# Fitting a nanobody to a NIPSNAP protein

A protein surface that mixes charged side chains, greasy ones and exposed backbone poses a chemical problem: a binder must repay the cost of removing water from every polar group it covers. The target here, a NIPSNAP protein or one domain of it, offers such a surface across helices, strands and loops. All structures and binding effects below are computed estimates, untested by experiment.

Target sequence: MQDRLRRWGLTAATLTAAALFTIPTSATERATMIEQLRIYEIFESNKDAFHARFRDHAARIMKTYGFDIAAMWEAKTKDRTEFVYVLRWPDEATMRESWARFMQDAEWSRIKDSSAAEHGRMVGAIEERVMQRTSYSP

Starting nanobody: QVQLVESGGGLVQAGGSLRLSCVVSGSISSIRSMGWYRQAPGKQRELVAAISSSGITNYVDSVKGRFTISKDNAKKTVYLQMNSLKPEDTADYFCNLDDDRNPYGQVWGQGTQVTVSS

Predicted starting complex, target first:
């Protein structure tokens, strides 16, 4: 509570009227937004099919549910191959609601069924971090 | 809603066998695949074996020919038969379902420890 008031950067002893009419700062707006890190285990034997499905279908359908994908990467560790992406959300309630609707989308469900029948399982373990951007982040 | 209970872990000598079981409570009609994952100390959780609703199986290379995944839909159970166990198979083993009703797509069990002594 006190840290948000201090982080506004307004001159001290601002008059009571100024407190009522201060323009919200970028730091306050960023403090309410969240980012969602997703790390998928993917497999060398069928990762081309995974990438095609995500590129051509998942990303497009996600967008219709308000998903905002900041970036997507493939990474390799000594133990596995990963697909990594970050989503931006205005708040956690929106994140949860949008995920629930996306996961029940009929087109996405059909695409998952057909790809599983043809290629088997393409996504293994999923790791997630729901994160709040720091005030000094770009 | 859907819950997973693993069993069958324990201490076993190298070269031995164990059979893990995962019992699913609730409906399995929305499940696309079921699988076994493991996590050893200091490592990330990795897929060990998976079986799709159509019966297609996947295995990590290190267990091919030694481990077999199977399912019994009537018992709502997925099994992992682990033969020719090695010390490097020591890990917590977790059952997992890919379930469309979960907004993040996966449901996890609590895990069962497998320890393979040399």
């Amino acid at each position: 509570m006190q840290d948000r008031l201090r982080r506004w950067g307004l001159t001290a002893a601002t008059l009571t009227a100024a407190a009522l009419f201060t323009i919200p700062t970028s730091a306050t707006e960023r403090a309410t937004m969240i980012e969602q890190l997703r790390i998928y285990e993917i497999f060398e034997s069928n990762k081309d099919a995974f990438h095609a499905r995500f590129r051509d279908h998942a990303a497009r359908i996600m967008k219709t549910y308000g998903f905002d994908i900041a970036a997507m990467w493939e990474a390799k560790t000594k133990d596995r191959t990963e697909f990594v992406y970050v989503l931006r959300w205005p708040d956690e309630a929106t994140m949860r609601e949008s995920w629930a609707r996306f996961m029940q989308d009929a087109e996405w469900s059909r695409i998952k069924d057909s790809s599983a029948a043809e290629h088997g399982r393409m996504v293994g373990a999923i790791e997630e971090r729901v994160m709040q951007r720091t005030s000094y982040s770009p | 809603q859907v819950q997973l209970v693993e069993s069958g872990g324990g201490l076993v000598q190298a070269g031995g066998s164990l059979r893990l079981s995962c019992v699913v409570s609730g409906s399995i009609s929305s499940i696309r695949s079921m699988g076994w994952y493991r996590q050893a100390p200091g490592k990330q959780r990795e897929l060990v074996a998976a079986i799709s609703s159509s019966g297609i199986t996947n295995y990590v290379d290190s267990v091919k020919g030694r481990f077999t995944i199977s399912k019994d839909n009537a018992k709502k159970t997925v099994y992992l038969q682990m033969n020719s166990l090695k010390p490097e198979d020591t890990a917590d083993y977790f059952c997992n379902l890919d379930d469309d009703r979960n907004p993040y797509g996966q449901v996890w069990g609590q895990g069962t420890q497998v320890t393979v002594s040399s």

Numbering runs sequentially along each chain, without an antibody scheme. Mutations are always in the binder, whose binding loops are CDR1 to CDR3. Each trial modifies the running best, initially the starting nanobody.

## The binding loops across strand and helix

Q: Is p.Gly35Ile with p.Tyr104His expected to improve, impair or maintain binding?

A: It likely impairs binding. In the running best, Gly35 grazes the target's Arg121 and Tyr104 rests against its Glu128. The variant has no reliable pose. Isoleucine may crowd a spot that held no side chain, or the smaller histidine may cover less surface.

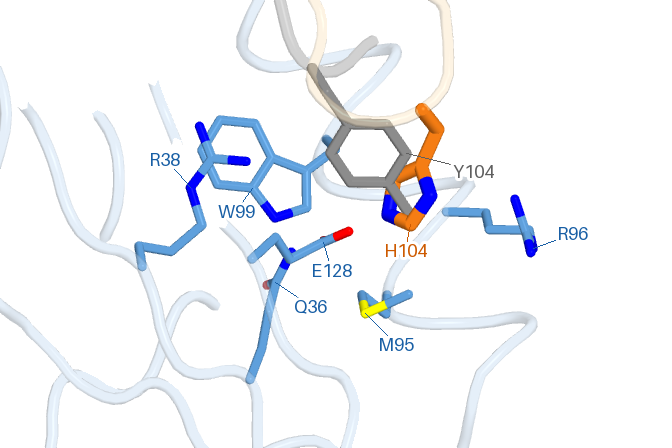
Close-up of p.Tyr104His on the earlier pose near target Arg96, Trp99 and Glu128, with the old side chain gray, the new one orange and target residues blue. Each close-up shows one of several predicted models, with close polar atoms joined by dashes; only those that persist from model to model count as bonds in the text.

Q: Would p.Gln106Glu strengthen the binder's grip?

A: No, the predicted grip weakens. Gln106 hydrogen-bonds to the backbone of the target's Gly124 and lies against its Ile126. The variant cannot be placed confidently. Glutamate keeps the shape but adds charge and loses the amide's hydrogen-bond donor, which this strand plausibly needs.

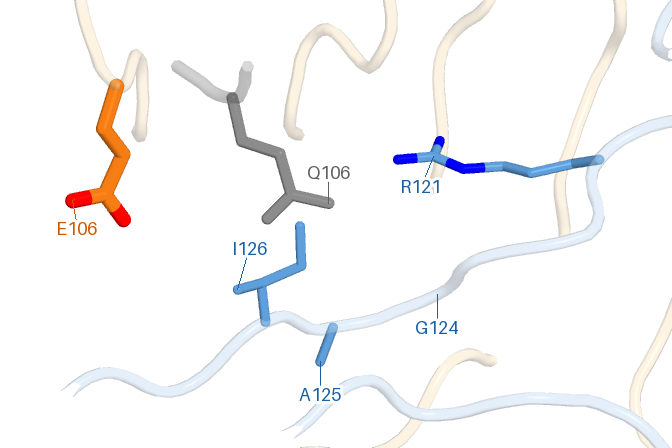
p.Gln106Glu on the earlier pose, beside target Gly124, Ala125 and Ile126.

Q: Is the variant with p.Arg32Ser and p.Tyr104Asp worse at binding than the running best?

A: Yes, it is predicted to be worse. Arg32 hydrogen-bonds to the target's Ser109 and forms a salt bridge with its Asp113, which serine cannot reproduce. Aspartate puts an acid where Tyr104 meets the target's acidic Glu128. No dependable pose emerges, and either change could be responsible.

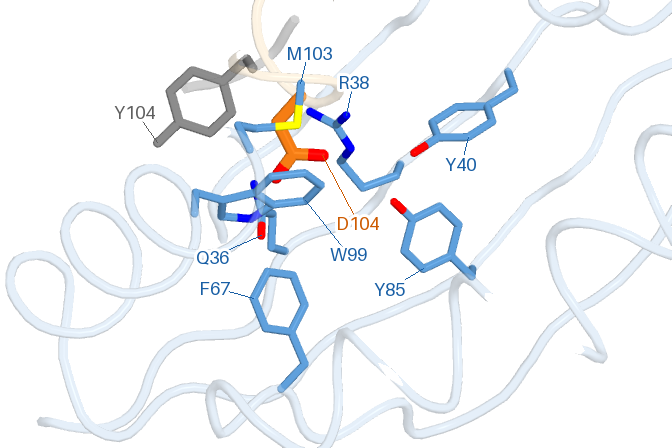
p.Tyr104Asp on the earlier pose, near target Arg38, Tyr40 and Trp99.

Q: Does combining p.Ile56Phe and p.Tyr104Pro give more or less avid binding?

A: Less avid, by prediction. Ile56 sits against the target's Ala117 and Gly120, where a ring might be too bulky. Proline removes Tyr104's aromatic surface and constrains CDR3. The pose is uncertain, so both explanations are tentative.

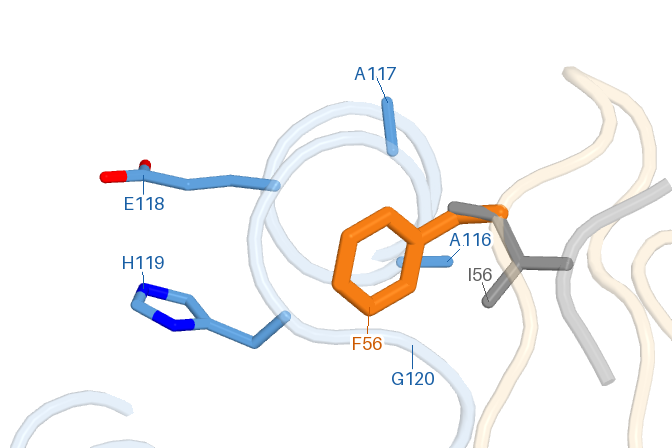
p.Ile56Phe beside target Ala116, Ala117 and Gly120.

## Around the target's Ala116 and Arg121

Q: What is the expected outcome of p.Ser52Thr with p.Ser54Pro?

A: Probably much improved binding. Ser52 has no steady contact, and Ser54 only brushes the target's Ala117. Thr52 hydrogen-bonds to the backbone of the target's Ala116 and packs against that residue, Gly120 and Arg121, while Pro54 covers both alanines. Elsewhere, binder Tyr37 gains a hydrogen bond to target Glu41, and binder Arg32 loses one to target Ser109.

Compact side chains with more carbon seem to suit this helix end, though the credit cannot be divided. Both mutations enter the running best.

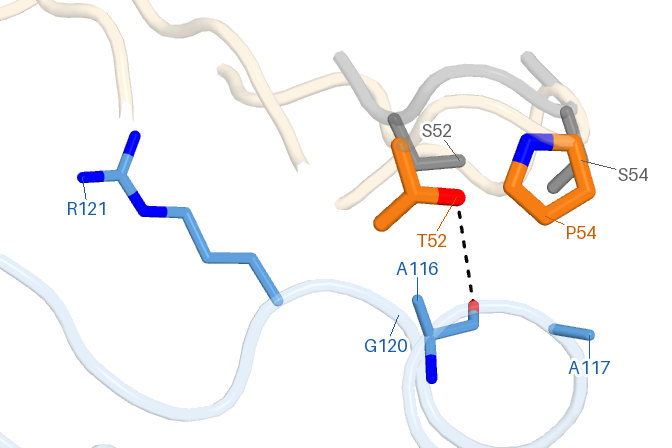
p.Ser52Thr and p.Ser54Pro against target Ala116, Ala117, Gly120 and Arg121.

Q: Should p.Thr52Gln with p.Asn58Glu improve, impair or maintain binding?

A: It likely impairs binding severely. Thr52 and Asn58 hydrogen-bond to the target's backbone, at Ala116 and Arg121 respectively. Both replacements are longer, and glutamate lacks asparagine's donor. Those bonds may be disrupted, but the variant gives no trustworthy pose to check.

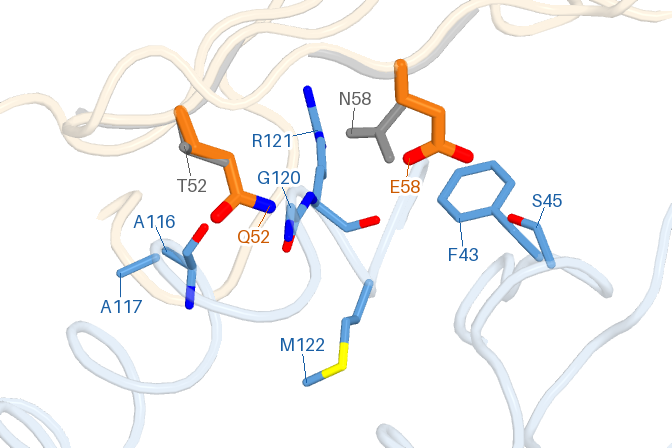
p.Thr52Gln and p.Asn58Glu on the earlier pose, near target Ala116, Gly120 and Arg121.

Q: Would p.Gly35Lys with p.Gly105Phe tighten the grip?

A: No, the modelled grip is far weaker. These glycines lightly touch the target's Arg121 and Ile126, respectively. Large side chains may not fit, and lysine brings positive charge toward an arginine. The binder's placement becomes uncertain.

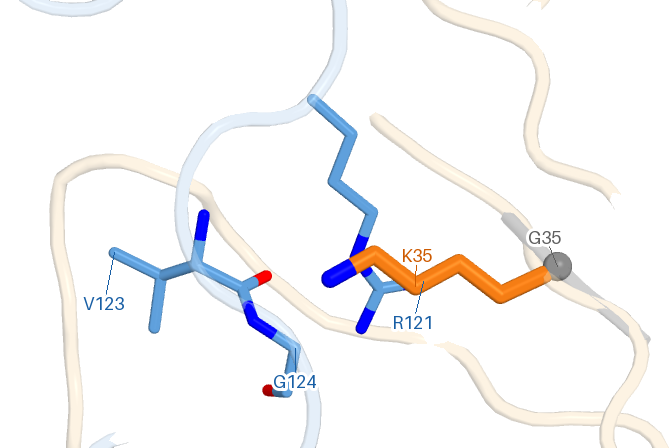
p.Gly35Lys on the earlier pose, near target Arg121, Val123 and Gly124.

Q: Is the variant with p.Thr52Gln and p.Pro54Val a worse binder than the running best?

A: Yes, far worse in the prediction. Gln52 still meets the target's Gly120 and Arg121, but loses threonine's hydrogen bond and packing at Ala116. Val54 only skims the alanines that proline covers. Binder Pro103 gains contact with target Met103, which apparently cannot offset the looser CDR2 fit.

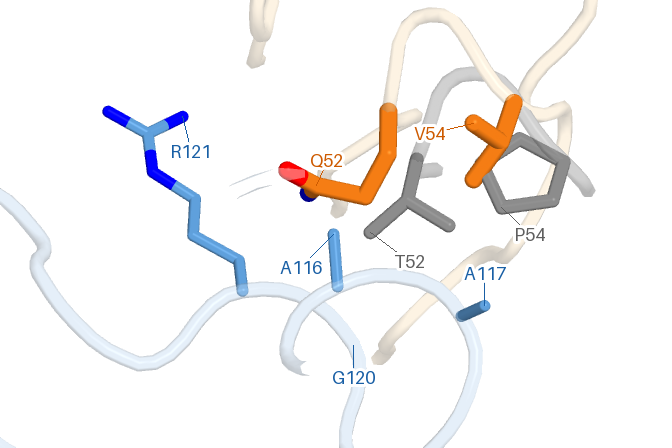
p.Thr52Gln and p.Pro54Val beside target Ala116, Ala117, Gly120 and Arg121.

Q: Does p.Ile56Val bind less or more avidly than the running best?

A: More avidly, as computed. Valine, one carbon smaller, touches the same target residues, Ala117 and Gly120, so the contacts do not explain the gain. It may simply settle more easily against this shallow patch. Val56 is carried forward.

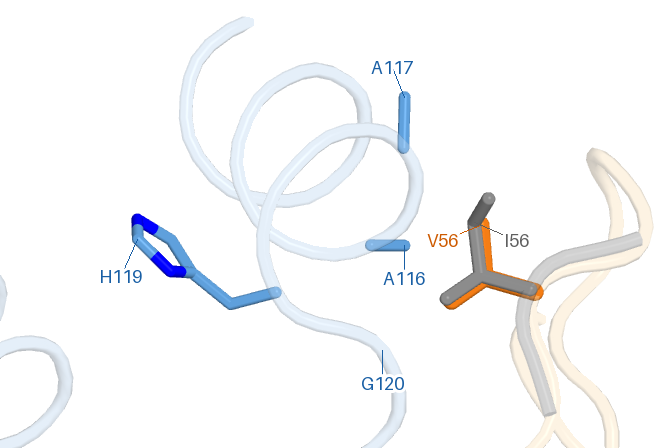
p.Ile56Val beside target Ala117 and Gly120.

## CDR3 and the region of the target's Lys112

Q: What outcome is expected from p.Gly35Gln with p.Asp100Leu?

A: Probably greatly diminished binding. Leucine cannot keep Asp100's salt bridge with the target's Lys112, and glutamine adds bulk near its Arg121. No convincing pose results. All three replacements of Gly35 so far fare poorly, but each comes with a second mutation.

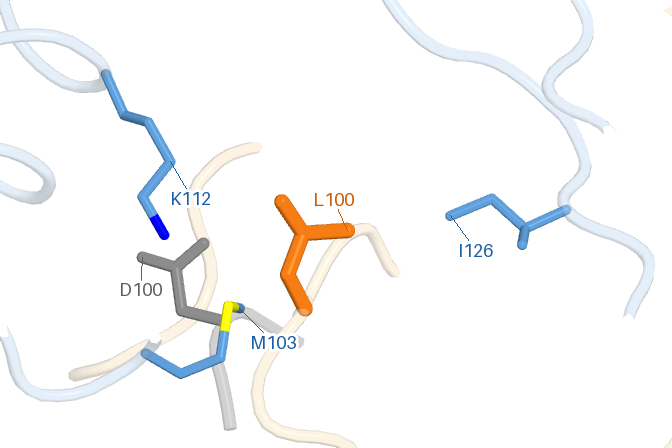
p.Asp100Leu on the earlier pose, near target Met103, Lys112 and Ile126.

Q: Will p.Asp100Phe with p.Gln106Gly improve, impair or maintain binding?

A: It likely impairs binding sharply. Phe100 makes a backbone hydrogen bond to the target's Lys112, but the salt bridge is gone. Gln106 bonds to the target's backbone at Gly124 and Ile126, whereas glycine holds no steady contact. Losing either polar anchor could be costly.

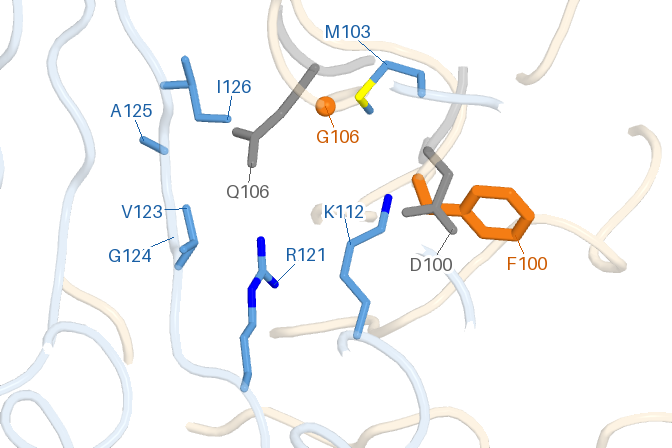
p.Asp100Phe and p.Gln106Gly near target Lys112, Gly124, Ala125 and Ile126.

Q: Would p.Ser33Ile with p.Asp100Ser strengthen the hold?

A: No, the predicted hold weakens greatly. Ile33 packs against the target's Ala116, Gly120 and Arg121, but gives up serine's hydrogen bond to that arginine. Ser100 loses the salt bridge and just grazes the target's Met103. Binder Tyr37 and Thr52 also lose hydrogen bonds, suggesting that the added packing is a poor trade.

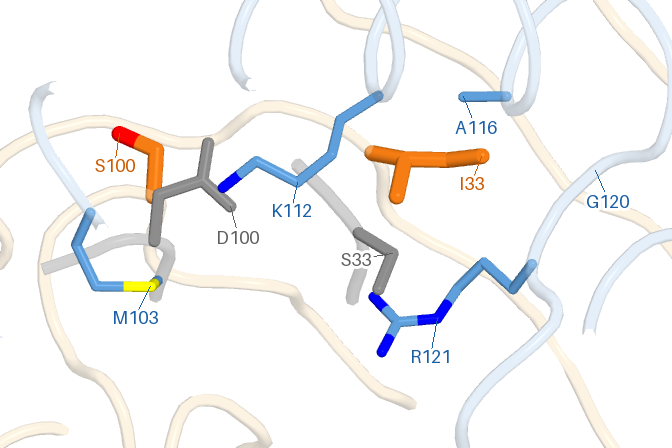
p.Ser33Ile and p.Asp100Ser near target Met103, Lys112, Ala116 and Arg121.

Q: Is p.Asp100Lys worse at binding than the running best?

A: Yes, it is modelled as far worse. The salt bridge to the target's Lys112 gives way to a faint touch on its Asp113. The pose shifts, and binder Tyr37 swaps hydrogen-bond partners. This lone mutation reverses the charge, and with the leucine, phenylalanine and serine variants it suggests that an acid matters here.

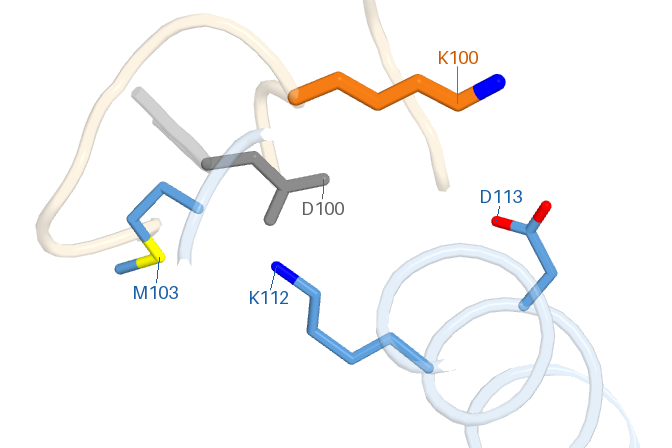
p.Asp100Lys near target Met103, Lys112 and Asp113.

Q: With p.Arg32Tyr and p.Arg101Phe, is binding less or more avid?

A: More avid, according to the prediction. Arg101 only brushes the target's Gln104, but Phe101 nestles among its Tyr40, Phe50, Phe54, Ala58, Met62, Phe102, Trp108 and Val123. Such a hydrophobic pocket suits an uncharged ring. Tyr32 packs on the target's Lys112 and Ala116, giving up the Asp113 salt bridge but removing a positive charge beside that lysine.

The binder's acids also rearrange: Asp99 now pairs with target Lys112, and Asp100 with target Arg53. Binder Tyr104 leaves target Glu128. Filling the pocket is an attractive explanation, but neither mutation is tested alone. Both are kept.

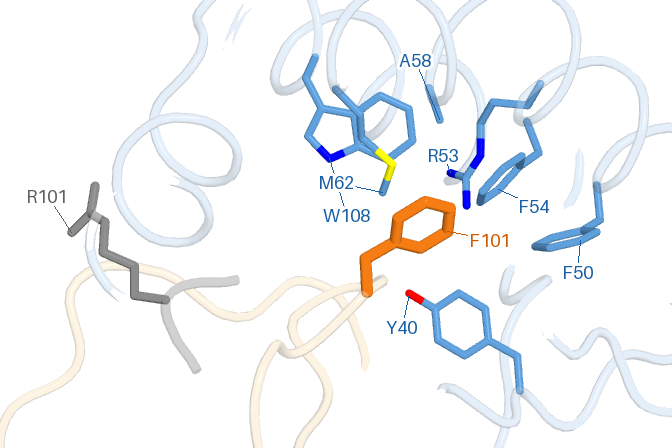
p.Arg101Phe, with the old binder laid onto the new pose, among target Tyr40, Phe50, Phe54, Met62 and Trp108.

## Prolines and backbone contacts in CDR2 and CDR3

Q: What is the expected result of p.Pro54Met with p.Asn58Ile?

A: Probably much poorer binding. Flexible methionine replaces the rigid ring lying on the target's Ala116 and Ala117. Isoleucine has no amide for Asn58's bond to the backbone of the target's Arg121. With no reliable pose, the cause stays open.

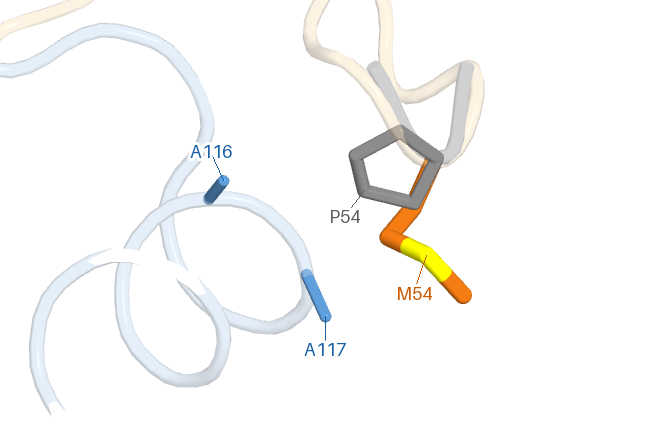
p.Pro54Met on the earlier pose, beside target Ala116 and Ala117.

Q: Is p.Asn58Leu with p.Pro103Gln likely to improve, impair or maintain binding?

A: It likely impairs binding greatly. Leucine also removes Asn58's amide. Pro103 packs against the target's Trp99 and Met103 and makes backbone hydrogen bonds with its Gln36 and Arg38. Polar, flexible glutamine may unsettle that arrangement, though the variant's pose is too uncertain to tell.

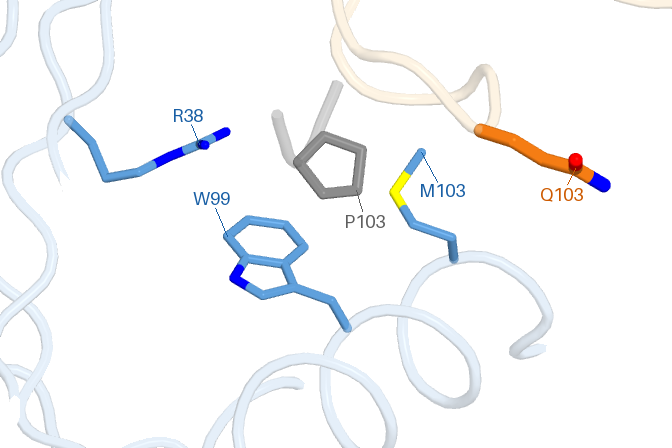
p.Pro103Gln on the earlier pose, near target Arg38, Trp99 and Met103.

## What this target wants

The best design overall carries p.Arg32Tyr, p.Ser52Thr, p.Ser54Pro, p.Ile56Val and p.Arg101Phe. It is predicted to bind far better than the start, with a confidently modelled interface.

Final nanobody: QVQLVESGGGLVQAGGSLRLSCVVSGSISSIYSMGWYRQAPGKQRELVAAITSPGVTNYVDSVKGRFTISKDNAKKTVYLQMNSLKPEDTADYFCNLDDDFNPYGQVWGQGTQVTVSS

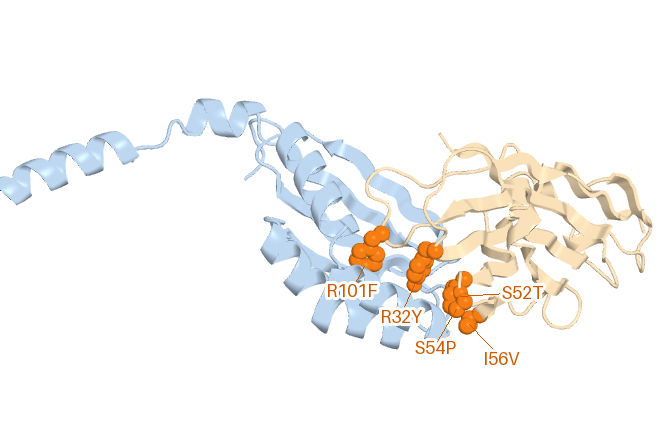
The whole final complex, target pale blue and binder pale orange, with side chains that differ from the start as orange spheres.

The predictions favor an aromatic ring at binder position 101 in the target's hydrophobic pocket, together with Tyr32 against target Lys112 and Ala116. At the target's helix end, they favor compact binder residues: Thr52, Pro54 and Val56. Binder Pro103 covers target Trp99 and Met103.

Polar contacts surround this packing. Binder Asp98, Asp99 and Asp100 pair with target Arg121, Lys112 and Arg53, respectively, while the amides of binder Asn58 and Gln106 meet the target's backbone. Binder Tyr37 and Asn96, never varied, hydrogen-bond to target Glu41 and Arg121.

The clearest changes to avoid in the binder are a positive charge at 100 and an acid at 106, each tested alone. With less certainty, because the mutations come in pairs, the predictions also disfavor bulk at Gly35 or Gly105, longer side chains in CDR2, and replacing Ser33, Asn58, Pro103 or Tyr104.